# Designing a minibinder for a helix-turn-helix protein

The starting design is a helical minibinder of 94 residues, and the prediction does not settle on any one way for it to sit against its target, a helix-turn-helix protein from Paraburkholderia megapolitana. Nothing here was measured: all structures and binding effects are computational predictions.

Target sequence: MSYQELISKALKGRSVNSVAKILGIPQPSLDRYVKGTQIPNYDVAFRMAEEAGVPPGEAFKMLADEAKRRKEEGQKPSFSRCSK

Starting design: QEQLSPELLGIALIRFMKSVEEEYADELDFAEYLEGVLQVFAEMGISEEEQRRLMNAAGKFRGELSEAERKAIDALVAELRERFKKYAEAALAQ

Here is the predicted structure of the unmutated complex.
């Protein structure tokens, strides 16, 4: 399962605004996660995984795989700070 | 001499990750945190496939932990935290 698939499952076709309220995070932050310009830290990713029905091990693996994928593709990934 | 089940090992891994994220939230960025965690897992011989399997098993865990199981988990978390500390200190020393 990819990072983009995690995002899609967490959104379930709902608006970014409504899902941000459910996750308890700012809408601009979720918008960046959806666009892929910023990757969430583990705490936010686990909240997204809970909303998506994805087990915690899969969520952690998706973060690690996405970071590796962006580095290998020459992208300059931006990650949230830990727990902030 | 009872070995921890996959569920209990996974609980220890998740508690370790949460504990060090909270402790180092103001000192490490996420990339430094993630690299340190992965280095600890590599030291323990925990492959990427096993990381996923153990954490997923922990996510399914229901029930109560015995005193012996709690102590074993706490001891493992403490060991993992000690291993993480050296990577965190190395990163901060630069």
């Amino acid at each position: 399962m990819s990072y983009q698939e995690l995002i899609s499952k967490a959104l379930k076709g709902r608006s970014v605004n409504s899902v941000a309220k459910i996750l308890g995070i700012p809408q601009p932050s979720l918008d960046r996660y959806v666009k892929g310009t910023q990757i969430p830290n583990y705490d936010v990713a686990f909240r997204m995984a809970e909303e998506a029905g994805v087990p915690p091990g899969e969520a952690f693996k998706m973060l690690a795989d996405e970071a590796k994928r962006r580095k290998e593709e020459g992208q300059k990934p931006s990650f949230s700070r830990c727990s902030k | 001499q009872e070995q921890l089940s996959p569920e209990l090992l996974g609980i220890a891994l998740i508690r370790f990750m949460k504990s060090v994220e909270e402790e180092y939230a103001d000192e490490l960025d996420f990339a430094e945190y993630l690299e340190g965690v992965l280095q600890v897992f590599a030291e323990m011989g925990i492959s990427e496939e096993e990381q996923r399997r153990l954490m997923n098993a922990a996510g399914k865990f229901r029930g109560e932990l015995s005193e012996a199981e709690r102590k074993a988990i706490d001891a493992l978390v403490a060991e993992l935290r000690e291993r993480f500390k050296k990577y965190a200190e190395a990163a901060l020393a630069q």

Mutations always refer to the binder. Each variant is built on and compared with the working design, the best one so far.

## Binder helices 1 to 3 and a connecting loop

What happens with p.Leu34Trp/p.Asn56Thr, which enlarges a side chain in helix 2 and adds a branched one to helix 3?

Prediction: The variant is expected to be a weaker binder. It has no reliable placement either, so contacts cannot explain the difference. The starting design stays.

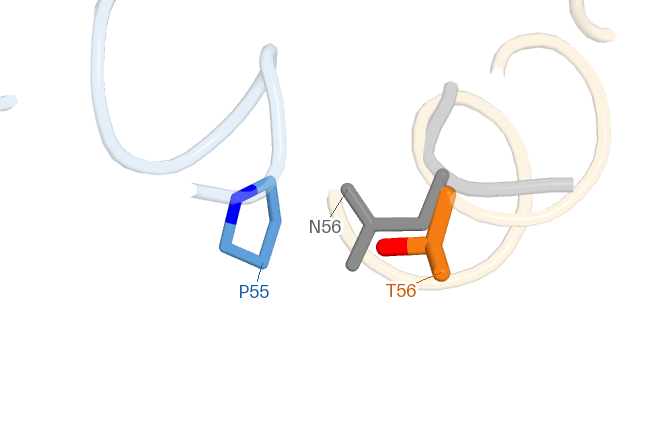
The p.Asn56Thr site near target Pro55, with the old binder overlaid on the new pose, the old side chain gray, the new one orange and target residues blue. Here and below, any dashes link polar atoms that lie close in one sampled model; the text counts only contacts that most of the models share.

How does p.Tyr33Met, exchanging a ring for a flexible chain in helix 2, fare?

Prediction: It comes out ahead and becomes the working design. The binder now settles into a defined pose, with Met33 just grazing target Tyr42. So light a touch suggests that removing the bulky tyrosine matters more than anything methionine adds.

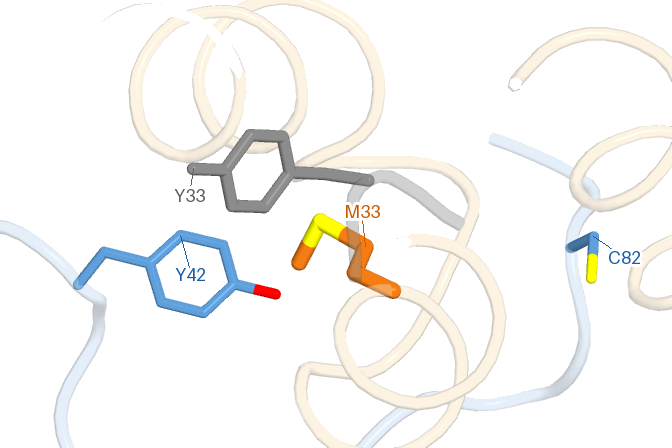
The p.Tyr33Met site with target Tyr42 and Cys82.

What about p.Met17His/p.Arg52Phe, placing rings in helices 1 and 3?

Prediction: Weaker binding is expected, and both mutations are dropped. Met17 had nestled against target Tyr42, Phe46 and Phe60, while Arg52 lay against target Gly57 and formed a salt bridge with Glu58. The variant has no dependable pose. Polar histidine may suit that aromatic patch poorly, but either mutation could be responsible.

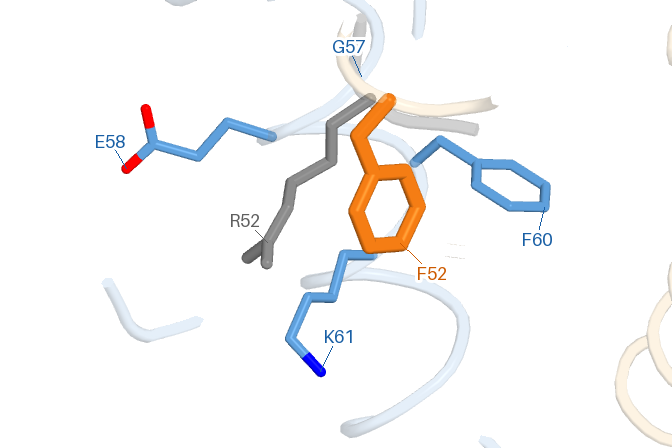
The p.Arg52Phe site with target Gly57, Glu58, Phe60 and Lys61.

Does p.Leu28Gln, a polar substitution in the loop before helix 2, make a difference?

Prediction: It falls far behind and is discarded. Leu28 has no lasting contact with the target, yet with glutamine the pose becomes uncertain. The contacts offer no explanation, though the leucine may support the binder's own fold.

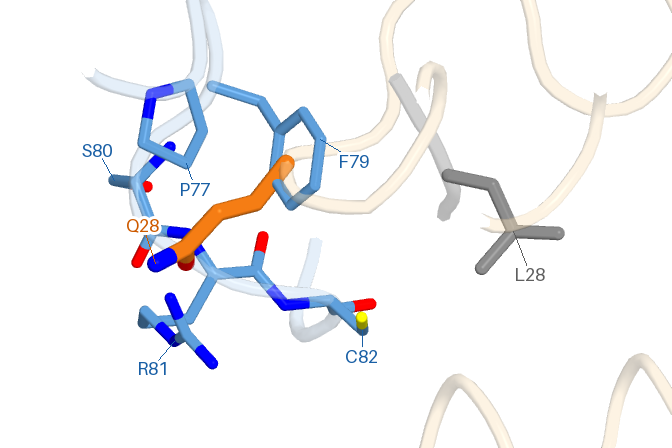
The p.Leu28Gln variant overlaid on the earlier pose, near target Pro77, Phe79, Ser80, Arg81 and Cys82.

## The binder's face toward Tyr42 and Gly57

What does p.Leu34Thr, bringing a hydroxyl into helix 2, do?

Prediction: This variant is expected to be a stronger binder and is carried forward. Leu34 rested against target Tyr42, Phe60 and Ala64. Thr34 hydrogen-bonds to Tyr42 through both backbone and side chain, and lies against Ala64 and Ala67. A small polar residue seems to suit the tyrosine, enough to offset binder Asn56 losing touch with target Pro55.

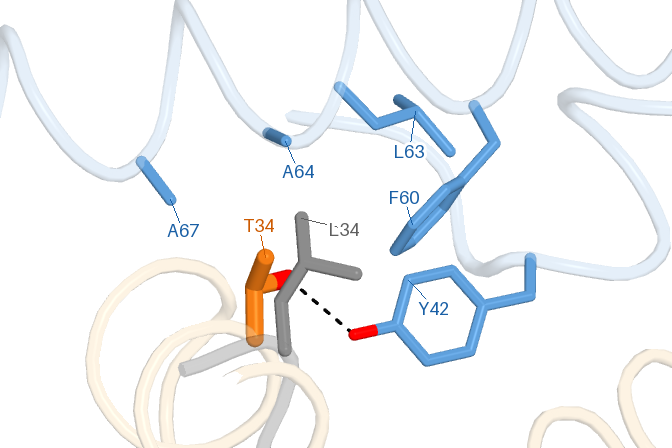
The p.Leu34Thr site with target Tyr42, Phe60, Leu63, Ala64 and Ala67.

How do isoleucines in helices 2 and 3, p.Met33Ile/p.Arg52Ile, compare?

Prediction: The pair comes out ahead, and both are kept. Ile33 only brushes target Tyr42, where Met33 had come to pack. Ile52 retains arginine's contact with target Gly57 and adds Lys61, whose hydrocarbon stem may welcome an uncharged neighbour. Binder Ala31 reaches target Ala67, while binder Glu21 loses a hydrogen bond to the Asp43 backbone. Neither mutation can be credited alone.

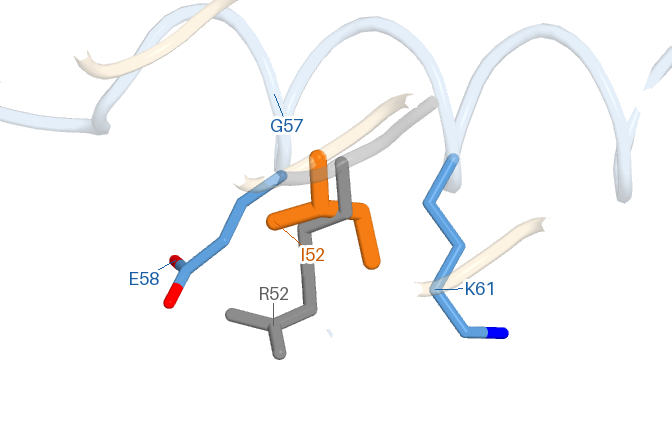
The p.Arg52Ile site with target Gly57, Glu58 and Lys61.

What follows from p.Met17Phe/p.Asn56Glu, an aromatic ring in helix 1 and a negative charge in helix 3?

Prediction: A much weaker binder is expected, so the working design stands. Met17 fitted among the target's aromatic rings and Asn56 hydrogen-bonded to the backbone of target Gly57, but the variant has no clear placement. Phenylalanine may be too rigid, or glutamate too long.

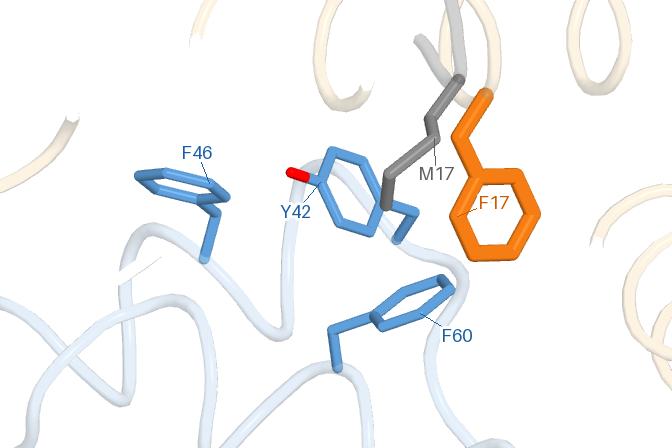
The p.Met17Phe site with target Tyr42, Phe46 and Phe60.

And p.Phe30Leu/p.Ile33Asn, both in helix 2?

Prediction: This pair comes out behind and is set aside. Phe30 touched target Ile39, Leu63 and Ala67; Leu30 trades Ala67 for Tyr42. Asn33 skims Tyr42 as isoleucine did, and binder Lys18 gains target Phe46. Leucine may fill this hydrophobic surface less well, although asparagine, a poor helix former, could also contribute.

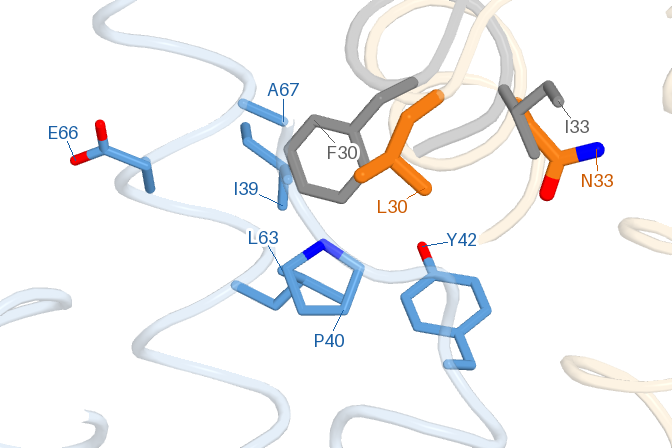
The p.Phe30Leu/p.Ile33Asn sites with target Ile39, Pro40, Tyr42, Leu63, Glu66 and Ala67.

## The loop after binder helix 3

What is the effect of p.Arg62Met, which removes a charge from this loop?

Prediction: The variant is about level with the working design and is not adopted. Neither side chain holds a contact with the target. Binder Lys18 again reaches target Phe46, with no evident benefit.

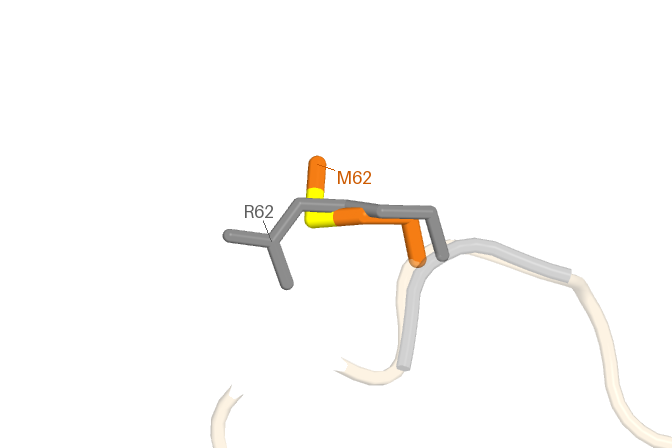
The p.Arg62Met site, with no target residue near enough to draw.

## Around the target's aromatic patch

How does p.Glu21Leu, a hydrophobic replacement in helix 1, turn out?

Prediction: It is expected to bind more weakly and is left out. Both side chains lie against target Asn41 and Tyr42, but only glutamate hydrogen-bonds to the Tyr42 backbone. New packing of binder Phe30 on Tyr42 and binder Met55 on Gly57 apparently cannot replace that polar anchor.

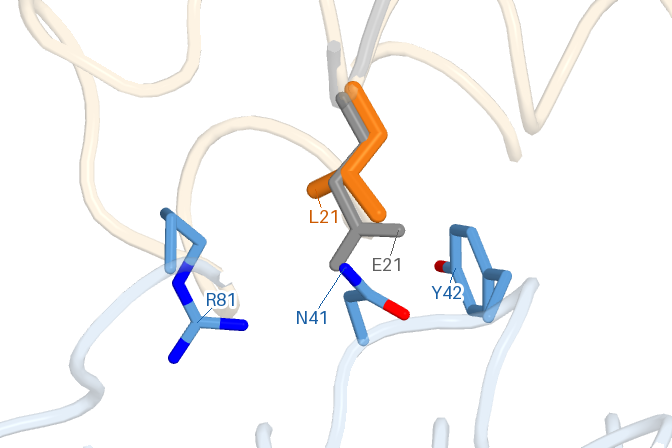
The p.Glu21Leu site with target Asn41, Tyr42 and Arg81.

What if p.Thr34Leu/p.Ile52Arg restores the starting residues at these positions?

Prediction: The reversal comes out behind, so Thr34 and Ile52 remain. Leu34 packs against target Tyr42 and Phe60 without threonine's hydrogen bond. Arg52 bridges to target Glu58 and keeps Lys61 but leaves Gly57. The pose shifts, drawing binder Phe30 and Ala31 off target Ala67, while binder Glu21 and Phe30 make new contacts with Asn41. Adding a salt bridge does not guarantee a better interface.

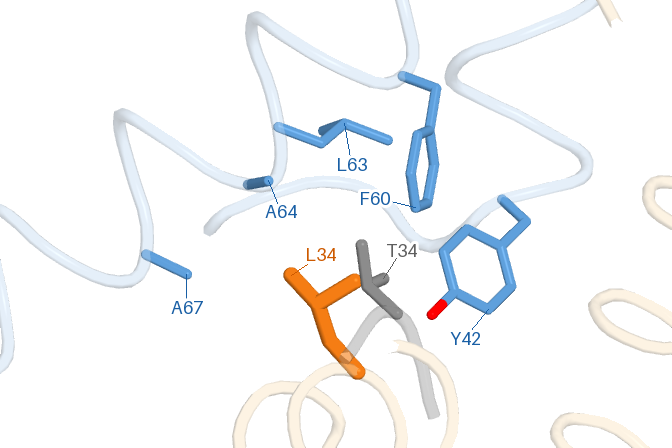
The p.Thr34Leu site with target Tyr42, Phe60, Leu63, Ala64 and Ala67.

Where does p.Met17Trp/p.Phe30Val, larger in helix 1 and smaller in helix 2, land?

Prediction: It lands far behind and is rejected. Trp17 keeps target Tyr42 and Phe60 but misses Phe46. Val30 keeps target Leu63 and touches Asn41, but loses Ile39 and Ala67. Binder Lys18 also stops packing against target Asp43. Both replacements plausibly fit the hydrophobic surface less closely, and their effects cannot be separated.

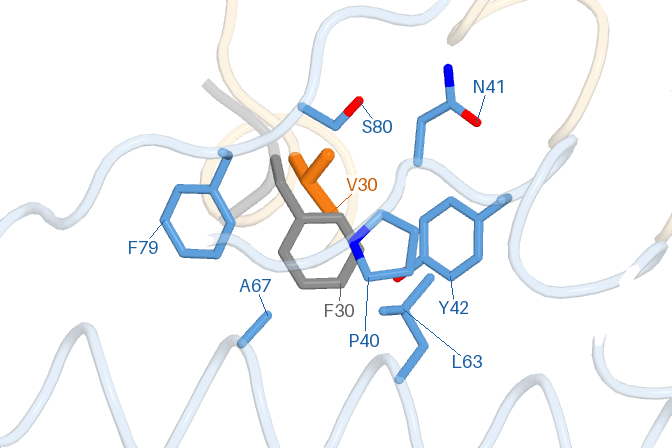
The p.Phe30Val site with target Pro40, Asn41, Tyr42, Leu63 and Ala67 among the residues drawn.

What comes of p.Lys18Ile, swapping a charge for a branched hydrocarbon in helix 1?

Prediction: Stronger binding is expected, and Ile18 joins the working design. Lysine's salt bridge to target Asp43 disappears, but isoleucine still lies against Asp43 and also meets Tyr42. Binder Phe30 and Ile33 close in on Tyr42, and binder Gln51 reaches Phe60. Binder Thr34 leaves target Ala64, while binder Glu48 eases away from the like charge of Asp65. Covering the tyrosine seems worth more than the ion pair.

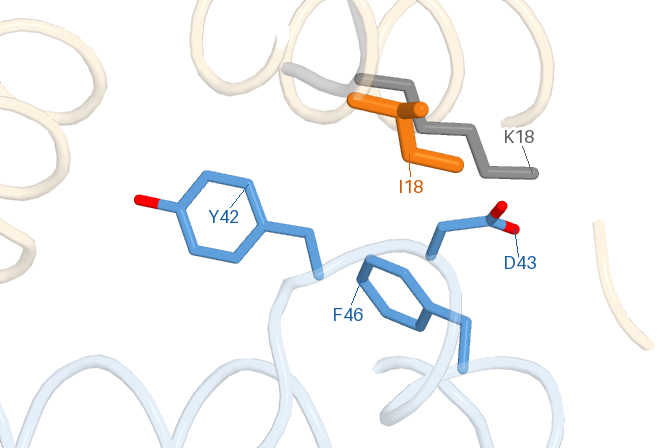
The p.Lys18Ile site with target Tyr42, Asp43 and Phe46.

## Near Gly57, Phe60 and the interface rim

How about p.Phe41Tyr/p.Asn56Gln, adding a hydroxyl in helix 2 and a methylene in helix 3?

Prediction: The variant is expected to be a far weaker binder and is not retained. Phe41 had rested on target Phe60, and Asn56 had bonded to the Gly57 backbone; now no pose is trustworthy. A buried hydroxyl or an overlong amide could each be the cause.

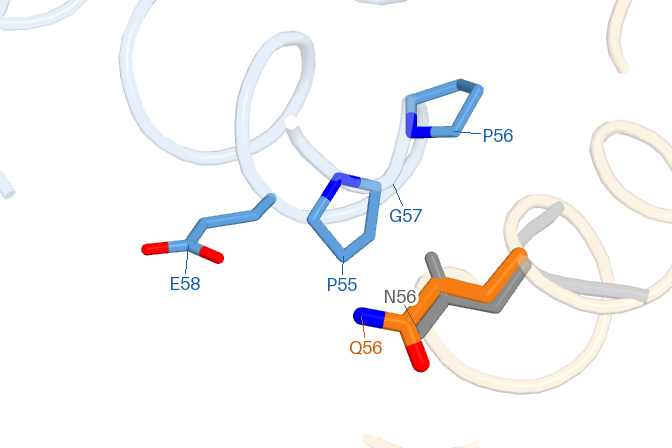
The p.Asn56Gln site with target Pro55, Pro56, Gly57 and Glu58.

What does p.Gln3Asn/p.Glu32Asp do by shortening side chains near the N-terminus and in helix 2?

Prediction: It moves ahead and becomes the working design. Position 3 stays clear of the target. Asp32 forms a salt bridge with target Lys71 that Glu32 did not, and binder Ala31 now touches that lysine too. The new charge pair is a plausible explanation, though it is not tested alone.

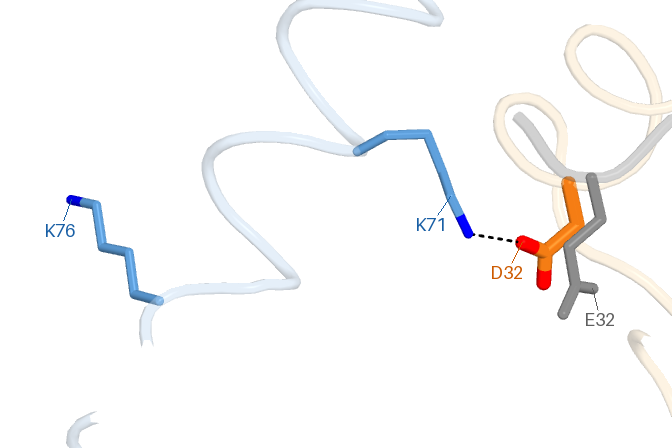
The p.Glu32Asp site with target Lys71 and Lys76.

How does p.Gln51Ala/p.Arg70Gln, in helices 3 and 4, compare?

Prediction: Binding is expected to be essentially unchanged, and neither mutation is taken up. Ala51 touches target Phe60 as glutamine did, and position 70 makes no lasting contact either way. Binder Ile18 gains target Phe46, and binder Glu48 gains Phe60 and a salt bridge with Lys68, without a net advantage.

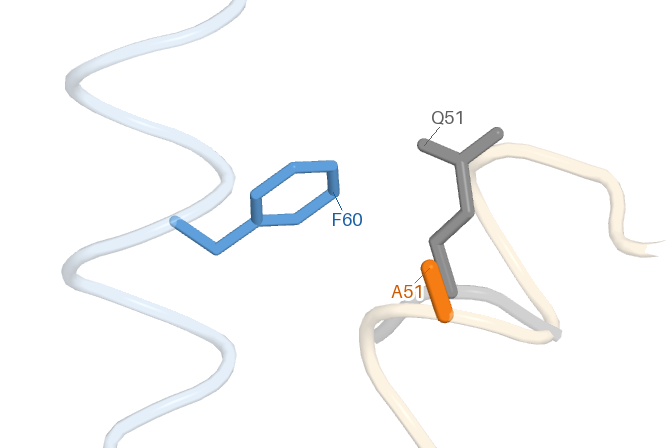
The p.Gln51Ala site with target Phe60.

## What this target wants

The best design carries p.Gln3Asn/p.Lys18Ile/p.Glu32Asp/p.Tyr33Ile/p.Leu34Thr/p.Arg52Ile. It comes out far ahead of the start in the prediction, with a well-defined modelled interface.

Final design: QENLSPELLGIALIRFMISVEEEYADELDFADITEGVLQVFAEMGISEEEQIRLMNAAGKFRGELSEAERKAIDALVAELRERFKKYAEAALAQ

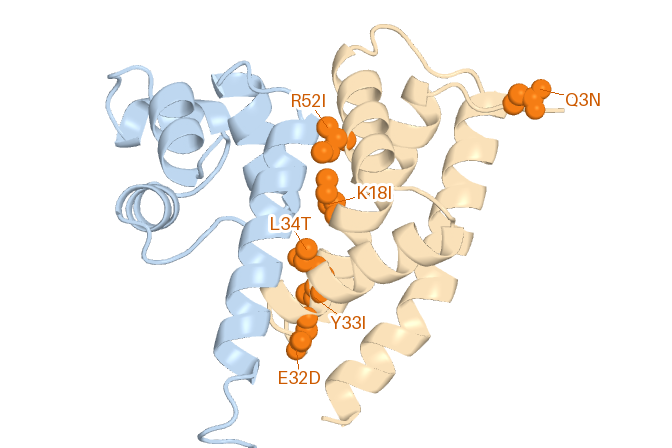
The whole final complex, with the target pale blue, the binder pale orange and side chains that differ from the start as orange spheres.

The predictions favor hydrophobic cover for target Tyr42, Phe46 and Phe60, supplied by binder Ile14, flexible Met17, Ile18, Ile33, Leu38, Phe41 and Met55. The broad ring of binder Phe30 extends that cover across target Ile39, Leu63 and Ala67, and Ile52 lies against Gly57 and Lys61.

They also favor precisely placed polar groups: binder Thr34 bonding to target Tyr42, Glu21 to its backbone, and Asn56 to the Gly57 backbone. At the rim, acidic binder residues meet target lysines, Asp32 and Glu35 pairing with Lys71 and Glu48 with Lys61.

The predictions argue against tyrosine at binder position 33, leucine at 21 or 34, and glutamine at 28. Rings at 17, smaller residues at 30, tyrosine at 41 and replacements for Asn56 also warrant caution, although each was tried only alongside another mutation. Salt bridges to target Asp43 and Glu58 appear dispensable when close packing takes their place.